# Reshaping a nanobody against a HicB antitoxin

The starting design is a 126-residue nanobody that has no reliably predicted position on its target, a HicB family antitoxin from a type II toxin-antitoxin system. All structures and outcomes here are computed, and none has been checked by experiment.

Target sequence: MTLRTQQFIEKMLGQAEYKLDDSIGEWIGWVDGFPGVYAQGEDVETVRQQLAEVLEEYLFLSFQKKQEVPGFELKILHHAEAN

Starting nanobody: QVQLVESGGGLVQAGDSLRLSCAASGRTSSNYAMGWFRQALGKEREFVAVIYVRIGSTYYTDSVKGRFTISRDNAKNTVYLQMNSLKPEDTAVYYCARLKPHWFPGGDPDSPSTYWGQGTQVTVSS

Backbone model:
């Protein structure tokens, strides 16, 4: 995983939303605009760590399929010459 | 085990509406995504719509945005696809699926934890 990818994940984790889900008595967390980026657990820190792992998987699969990632410029991955 | 049964398909004219239902039987966790896929004759199965049941967020393939709406009734363990302004190109067998909560549009829906319905035919004549 590149440094830019790690920085993006940390940025998105800073924007994650958390809620105590009444129906299961656990915390849930998600990143708005990222379908499938969801986690649950006994406290917010556990959920945050799981969200980091889900985000990493989301990016990996998105890059593999050449799909756009909200807020992450694909040029970063192919822009080495222009720097 | 989880069983999914689609219903509500049929033959309609272009511009008509249909509402598909996907009833889940058996014990259902509320920690999954529920999706609709479709397969036209001679084509590969494609993603149509998904709902992430814990969050309530929904996502659609571009060709159905503004015309189709996915929703869920937790009390009945049923997911719906409201299909408005139908076009002949919407003709396909529609399948519902229960997907892992981390599945994302564009990802491969086939996995050991994915459950598929048997499909319901939607035919839209001009």
């Amino acid at each position: 995983m590149t440094l830019r990818t790690q920085q993006f994940i940390e940025k998105m984790l800073g924007q994650a939303e958390y809620k105590l889900d009444d129906s299961i008595g656990e915390w849930i967390g998600w990143v708005d605009g990222f379908p499938g980026v969801y986690a649950q657990g006994e406290d917010v820190e556990t959920v945050r760590q799981q969200l980091a792992e889900v985000l990493e998987e989301y990016l990996f699969l998105s890059f593999q399929k050449k799909q756009e990632v909200p807020g992450f410029e694909l040029k970063i991955l192919h822009h080495a010459e222009a720097n | 085990q989880v069983q999914l049964v689609e219903s509500g398909g049929g033959l309609v004219q272009a511009g008509d509406s249909l509402r598909l239902s996907c009833a889940a039987s058996g014990r259902t966790s509320s920690n999954y995504a529920m999706g609709w896929f479709r397969q036209a004759l001679g084509k590969e199965r494609e993603f149509v719509a998904v709902i992430y049941v814990r969050i309530g967020s929904t996502y659609y393939t571009d060709s159905v945005k503004g015309r189709f709406t996915i929703s869920r009734d937790n009390a009945k363990n049923t997911v719906y696809l409201q299909m408005n302004s139908l076009k002949p190109e919407d003709t396909a067998v529609y399948y519902c699926a229960r997907l892992k909560p981390h599945w994302f549009p564009g990802g491969d829906p086939d996995s050991p934890s994915t459950y598929w319905g048997q499909g319901t035919q939607v035919t839209v004549s001009s």

Residues are numbered sequentially along each chain, not by an antibody scheme. Each step is compared with the incumbent, the best design up to that point.

## 1. What does N31M/Y59F/P105D do across the binder's three loops?

Result: The combination is computed to be unfavorable, so the starting design stays. CDR1 trades an amide for methionine, CDR2 loses a hydroxyl, and CDR3 swaps a rigid proline for an acid. Neither design settles convincingly on the target, so contacts cannot explain the decline or tie it to one change.

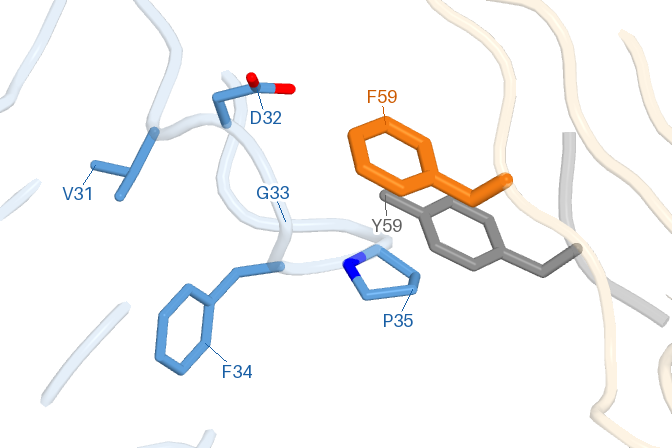
Y59F is shown near target residues V31 to P35, with the old side chain gray, the new one orange and the target's residues blue. Dashes in these pictures mark polar contacts in a single prediction; a bond that most other predictions lack is treated as absent in the text.

## 2. How does G107S fare in CDR3?

Result: This change is computed to be about neutral and is not kept. Serine adds a small polar side chain that only grazes L61 and K65 on a target helix, probably too little contact to matter.

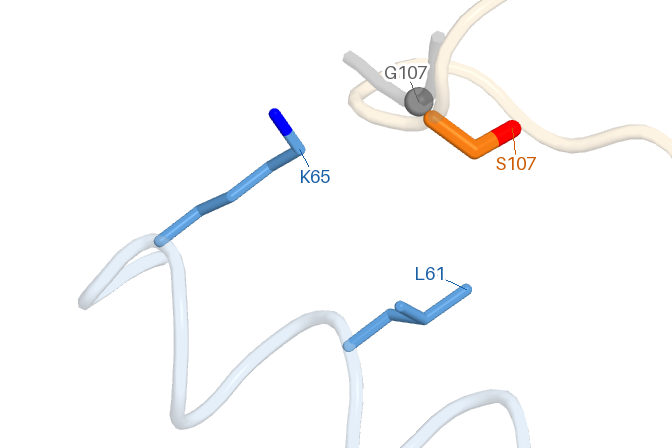
G107S is shown beside target L61 and K65.

## 3. What happens next door with G106Y?

Result: G106Y is computed to be favorable, and this design becomes the incumbent. Where glycine has no side chain, tyrosine offers a large ring that lightly brushes target K65 and Q67. The ring may give CDR3 a foothold, though such faint contact is only a partial explanation.

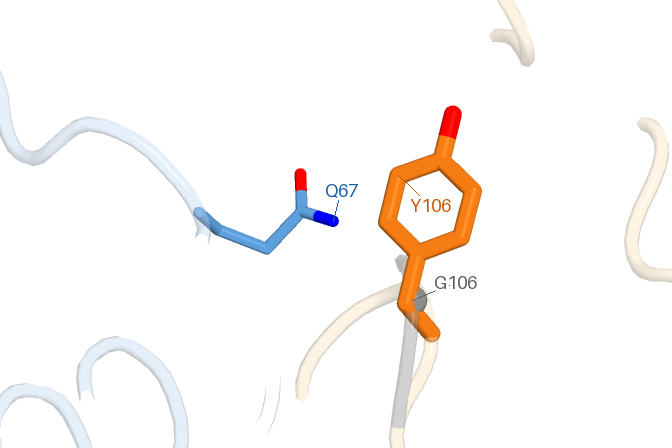
G106Y is shown with target Q67.

## 4. What does a positive charge from S57K do in CDR2?

Result: The computed effect is roughly neutral, and the incumbent stands. Binder S57 has no consistent contact with the target, whereas lysine forms a salt bridge with target D32. Charged groups give up favorable interactions with water when they pair, which may cancel the benefit here.

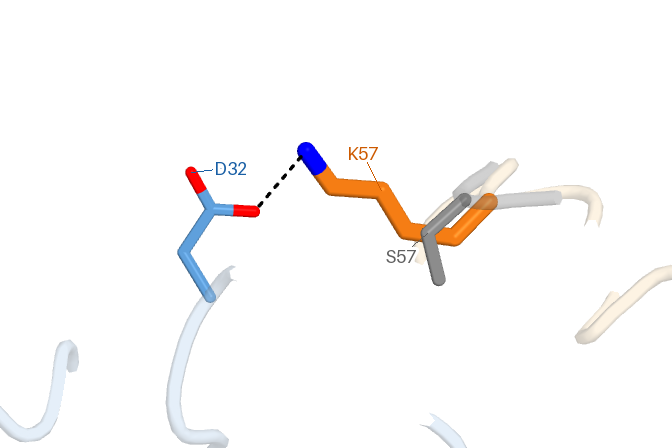
S57K is shown with target D32.

## 5. How does CDR2 respond to R54L/S57K/Y59T?

Result: Together these changes are computed to be favorable, and all three are carried forward.

Binder R54 lies against target D21 and Y38, with a salt bridge to D21 and a hydrogen bond to S23. Leucine gives up those polar links and nestles against I28, Y38 and Q40 on the target's strands. Binder K57 now rests on target W30, while T59 keeps the contact that tyrosine makes with target P35.

Other binder residues adjust. Y52 comes against target Y38, the P101 backbone hydrogen-bonds to that same tyrosine, and H102 bonds to the backbone of target G36, although binder N31 stops leaning on Y38. A better nonpolar fit along the strands is a plausible reason for the gain, but no single change can take the credit.

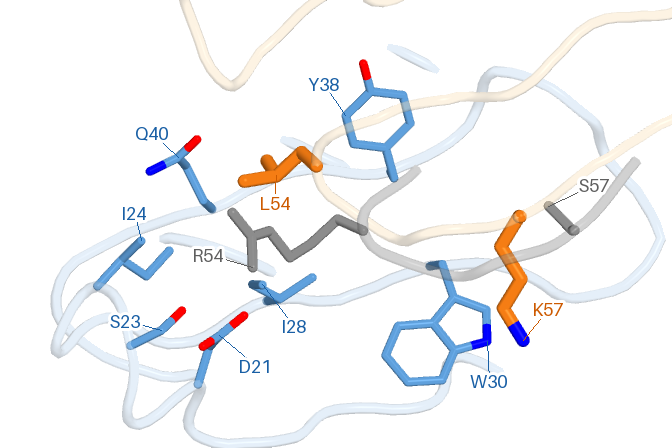
R54L and S57K are shown among target D21, S23, I28, W30, Y38 and Q40.

## 6. What is the effect of H102M in CDR3?

Result: It is computed to be strongly unfavorable, and histidine stays. Binder H102 hydrogen-bonds to the target backbone at G36 and Y38 while fitting against Y38 and V54. With methionine, the nanobody no longer has a dependable placement. A flexible, nonpolar chain probably cannot replace a ring that supplies both shape and hydrogen bonding.

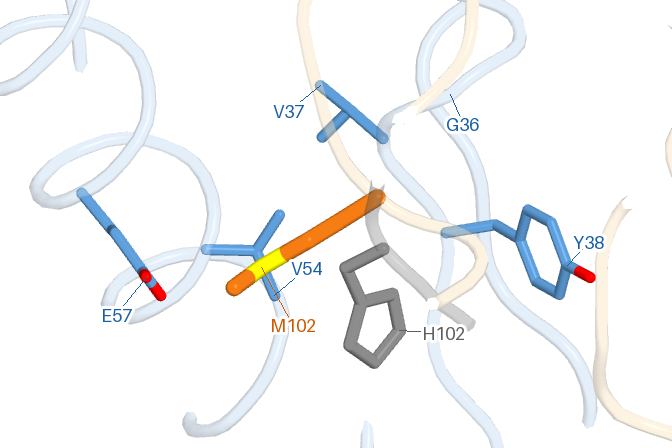
H102M is shown with target G36, V37, Y38, V54 and E57.

## 7. Where does G56D/F104S/Y106G take the design?

Result: The set is computed to be highly unfavorable and is discarded. In the incumbent, binder G56 has no regular target partner, but F104 sits against target G36, V54, E57, Y58 and L61. Binder Y106 is by now well engaged too, touching target Y58, L61, S62, K65 and Q67.

The variant cannot be placed with confidence. Stripping both rings from the helical surface is the likely cause, although the new acid at position 56 may contribute.

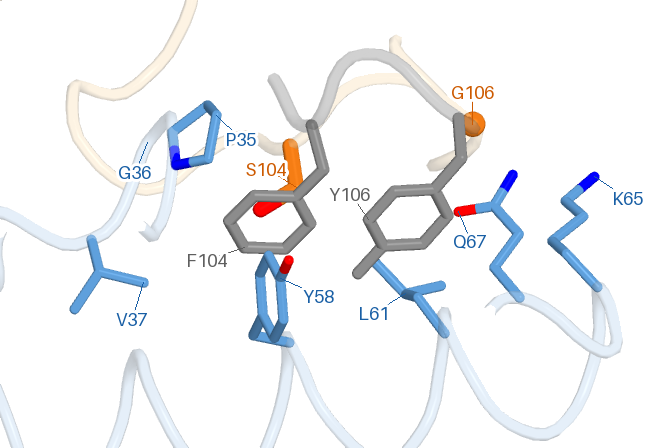
F104S and Y106G are shown with target residues including G36, Y58, L61, K65 and Q67.

## 8. What comes of adding a ring with G107F?

Result: The added ring is computed to be very unfavorable, so glycine remains. Binder G107 only skims target L61, and with phenylalanine the predicted binding arrangement becomes uncertain. Since serine is neutral here in the starting design, the trouble may be bulk that disturbs the loop beside Y106.

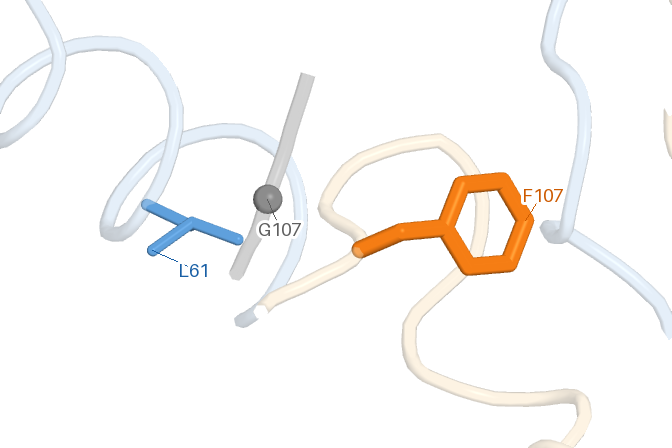
G107F is shown near target L61, with the variant laid onto the earlier design's pose.

## 9. What does removing a hydroxyl with Y106F do?

Result: This change is computed to be strongly favorable and gives a new incumbent. Binder Y106 hydrogen-bonds to target S62 and to the backbone of target Y58. Phenylalanine loses those bonds but stays against the same target residues, Y58, L61, S62, K65 and Q67.

The contacts alone do not explain so large a gain. One possibility is that the hydroxyl costs more to bury than its bonds repay. Another is that the plain ring is free to seat more snugly.

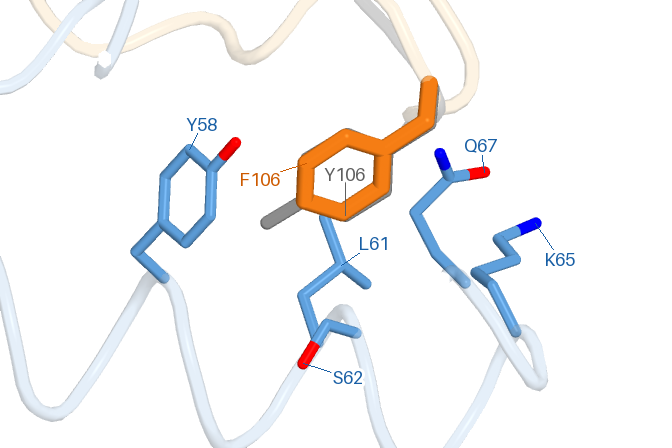
Y106F is shown amid target Y58, L61, S62, K65 and Q67.

## 10. How does the interface take F104R?

Result: Arginine is computed to be sharply unfavorable and is not adopted. Binder F104 spans target G36 and the helix residues V54, E57, Y58 and L61, while the variant finds no well-defined position. Target E57 could in principle pair with arginine, but the patch is largely nonpolar and appears to suit a hydrophobic ring much better.

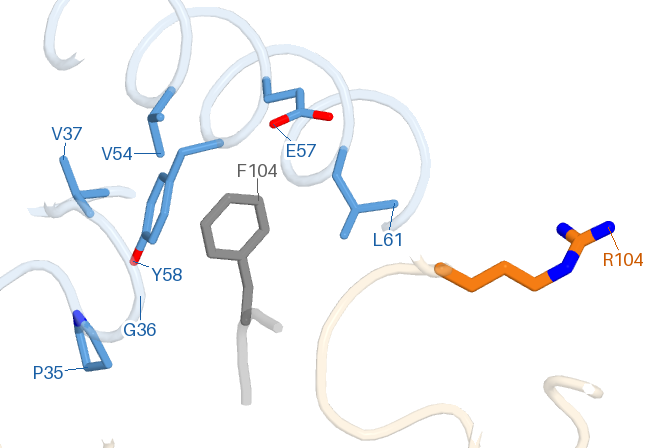
F104R is overlaid on the earlier design's pose, with target residues including G36, V54, E57, Y58 and L61.

## 11. What if F106L puts a branched chain in place of the ring?

Result: The swap is computed to be very unfavorable, leaving F106 in place. Leucine still meets target Y58, L61 and K65 but loses contact with S62 and Q67. Hydrophobicity alone seems insufficient. Taken with glycine and tyrosine, this suggests that the site prefers the reach and flat face of a ring, ideally one without a polar tip.

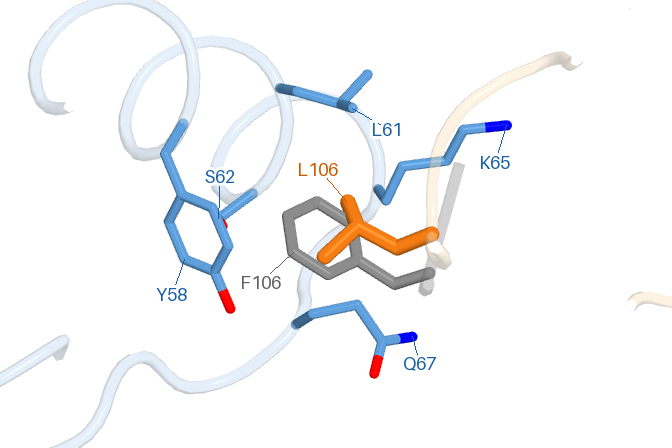
F106L is shown with target Y58, L61, S62, K65 and Q67.

## 12. How does N31Y play out in CDR1?

Result: N31Y is computed to be unfavorable, and the incumbent holds. Binder N31 now hydrogen-bonds to target Y38, and tyrosine replaces that bond with close contact to Y38 and Q40.

Elsewhere, binder I55 gains contact with target W30, but binder K57 leaves W30, L54 leaves target Q40, and the P101 backbone loses its bond to target Y38. The larger side chain seems to win its contacts at its neighbors' expense.

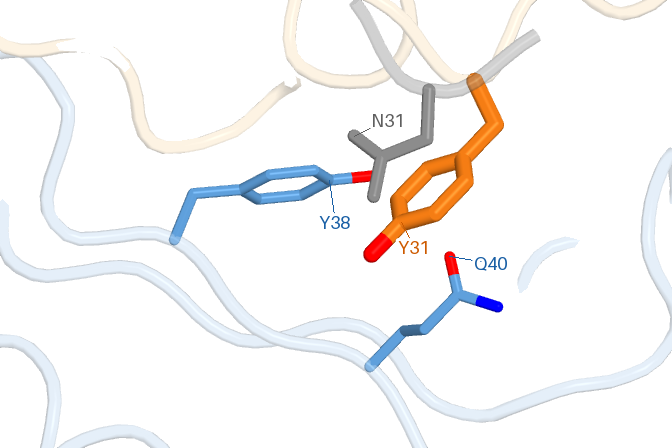
N31Y is shown beside target Y38 and Q40.

## 13. What follows from Y52L in CDR2?

Result: The outcome is computed to be strongly unfavorable, so tyrosine is retained. Binder Y52 lies along target P35, G36 and Y38 and hydrogen-bonds to the G36 backbone. The leucine variant has no trustworthy placement. Leucine is shorter and its side chain cannot hydrogen-bond, and either difference could be responsible.

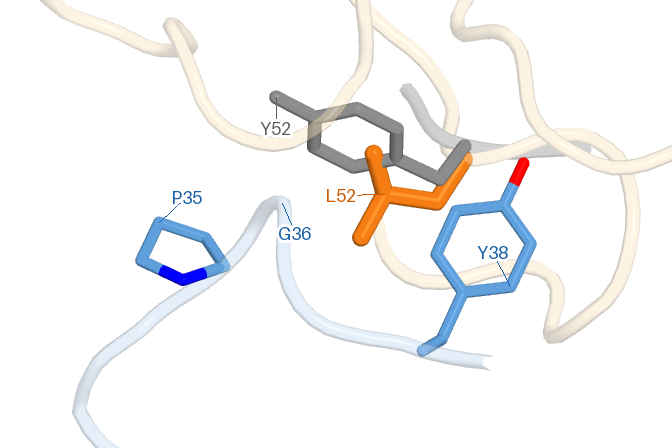
Y52L is shown with target P35, G36 and Y38.

## 14. What does the longer side chain of I55M bring?

Result: Methionine is computed to be unfavorable here and is dropped. It keeps isoleucine's contacts with target I28 and Y38 and also reaches W30. However, binder N31 and P101 lose their hydrogen bonds to target Y38, and binder H102 loses its bond to the target G36 backbone. As in step 12, a local gain appears to cost more elsewhere.

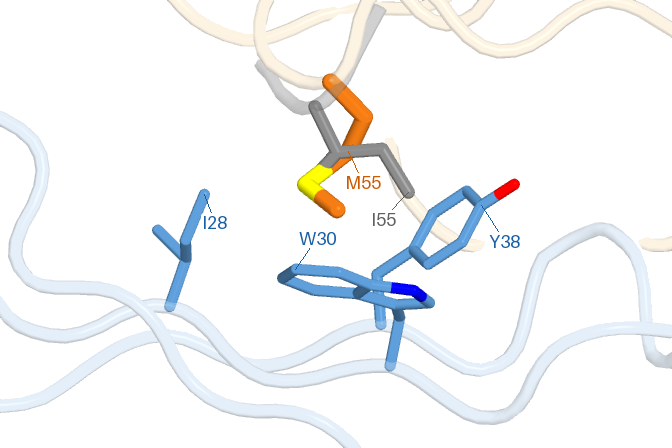
I55M is shown with target I28, W30 and Y38.

## 15. What is the combined effect of Y32W/Y52K/G107W?

Result: These changes are computed to be highly unfavorable, and none is kept. Binder Y32 and G107 make only glancing contact, with target Y38 and L61 respectively, while binder Y52 is closely engaged with target P35, G36 and Y38. The variant lacks a reliable position. Steps 8 and 13 cast suspicion on added bulk at 107 and the loss of Y52, but the effects cannot be separated here.

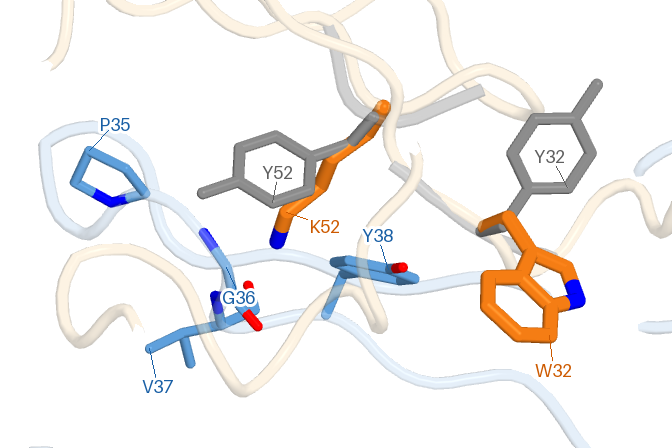
Y52K and Y32W are overlaid on the earlier design's pose, near target P35, G36, V37 and Y38.

## 16. How does CDR3 respond to G107P?

Result: Proline is computed to be sharply unfavorable, and the incumbent is unchanged. Glycine's faint contact with target L61 is little to lose, yet the variant's placement becomes uncertain. Proline restricts the backbone, so the loop may need flexibility here as well as a small residue.

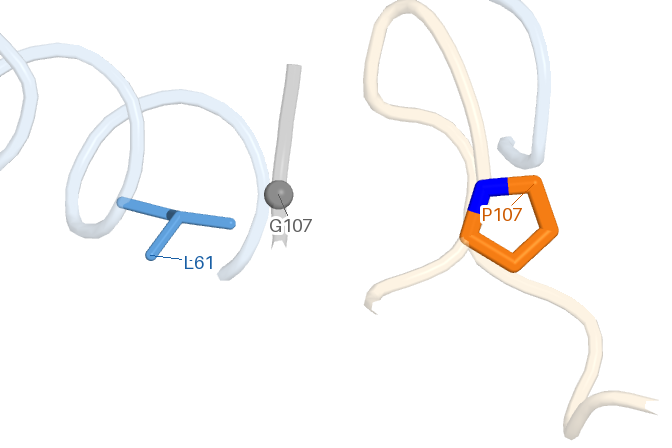
G107P is shown near target L61, with the variant superimposed on the earlier design's pose.

## The best design

The overall best comes from step 9 and carries R54L/S57K/Y59T/G106F relative to the start. It is computed to be far more favorable than the starting nanobody, and its interface is predicted with confidence.

Final nanobody: QVQLVESGGGLVQAGDSLRLSCAASGRTSSNYAMGWFRQALGKEREFVAVIYVLIGKTTYTDSVKGRFTISRDNAKNTVYLQMNSLKPEDTAVYYCARLKPHWFPFGDPDSPSTYWGQGTQVTVSS

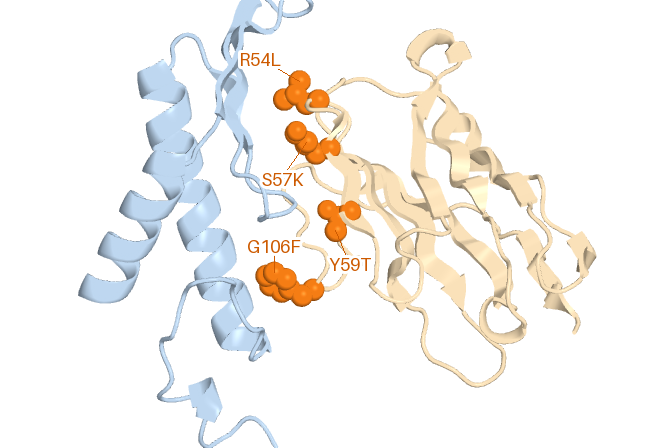
The whole final complex is shown with the target pale blue, the binder pale orange and the side chains that differ from the start as orange spheres.

## What this target wants from a binder

On the target's helical surface around Y58 and L61, the predictions favor nonpolar aromatic rings at binder positions 104 and 106. Phenylalanine is the best residue tried at both, well ahead of arginine at 104 and of tyrosine or leucine at 106.

Around target P35, G36 and Y38, they favor rings that also form hydrogen bonds, namely binder Y52 and H102. Binder N31 and the P101 backbone add bonds to target Y38, while binder T59 and P105 rest against target P35.

Along the target's strands, the favored design sets the compact hydrophobic residues L54 and I55 against target I28 and Y38, with binder K57 on target W30. The evidence supports L54, K57 and T59 only as a group.

The predictions argue against bulk or proline at binder position 107, and against larger residues at 31 or 55 that add contact while disrupting the hydrogen bonds around target Y38.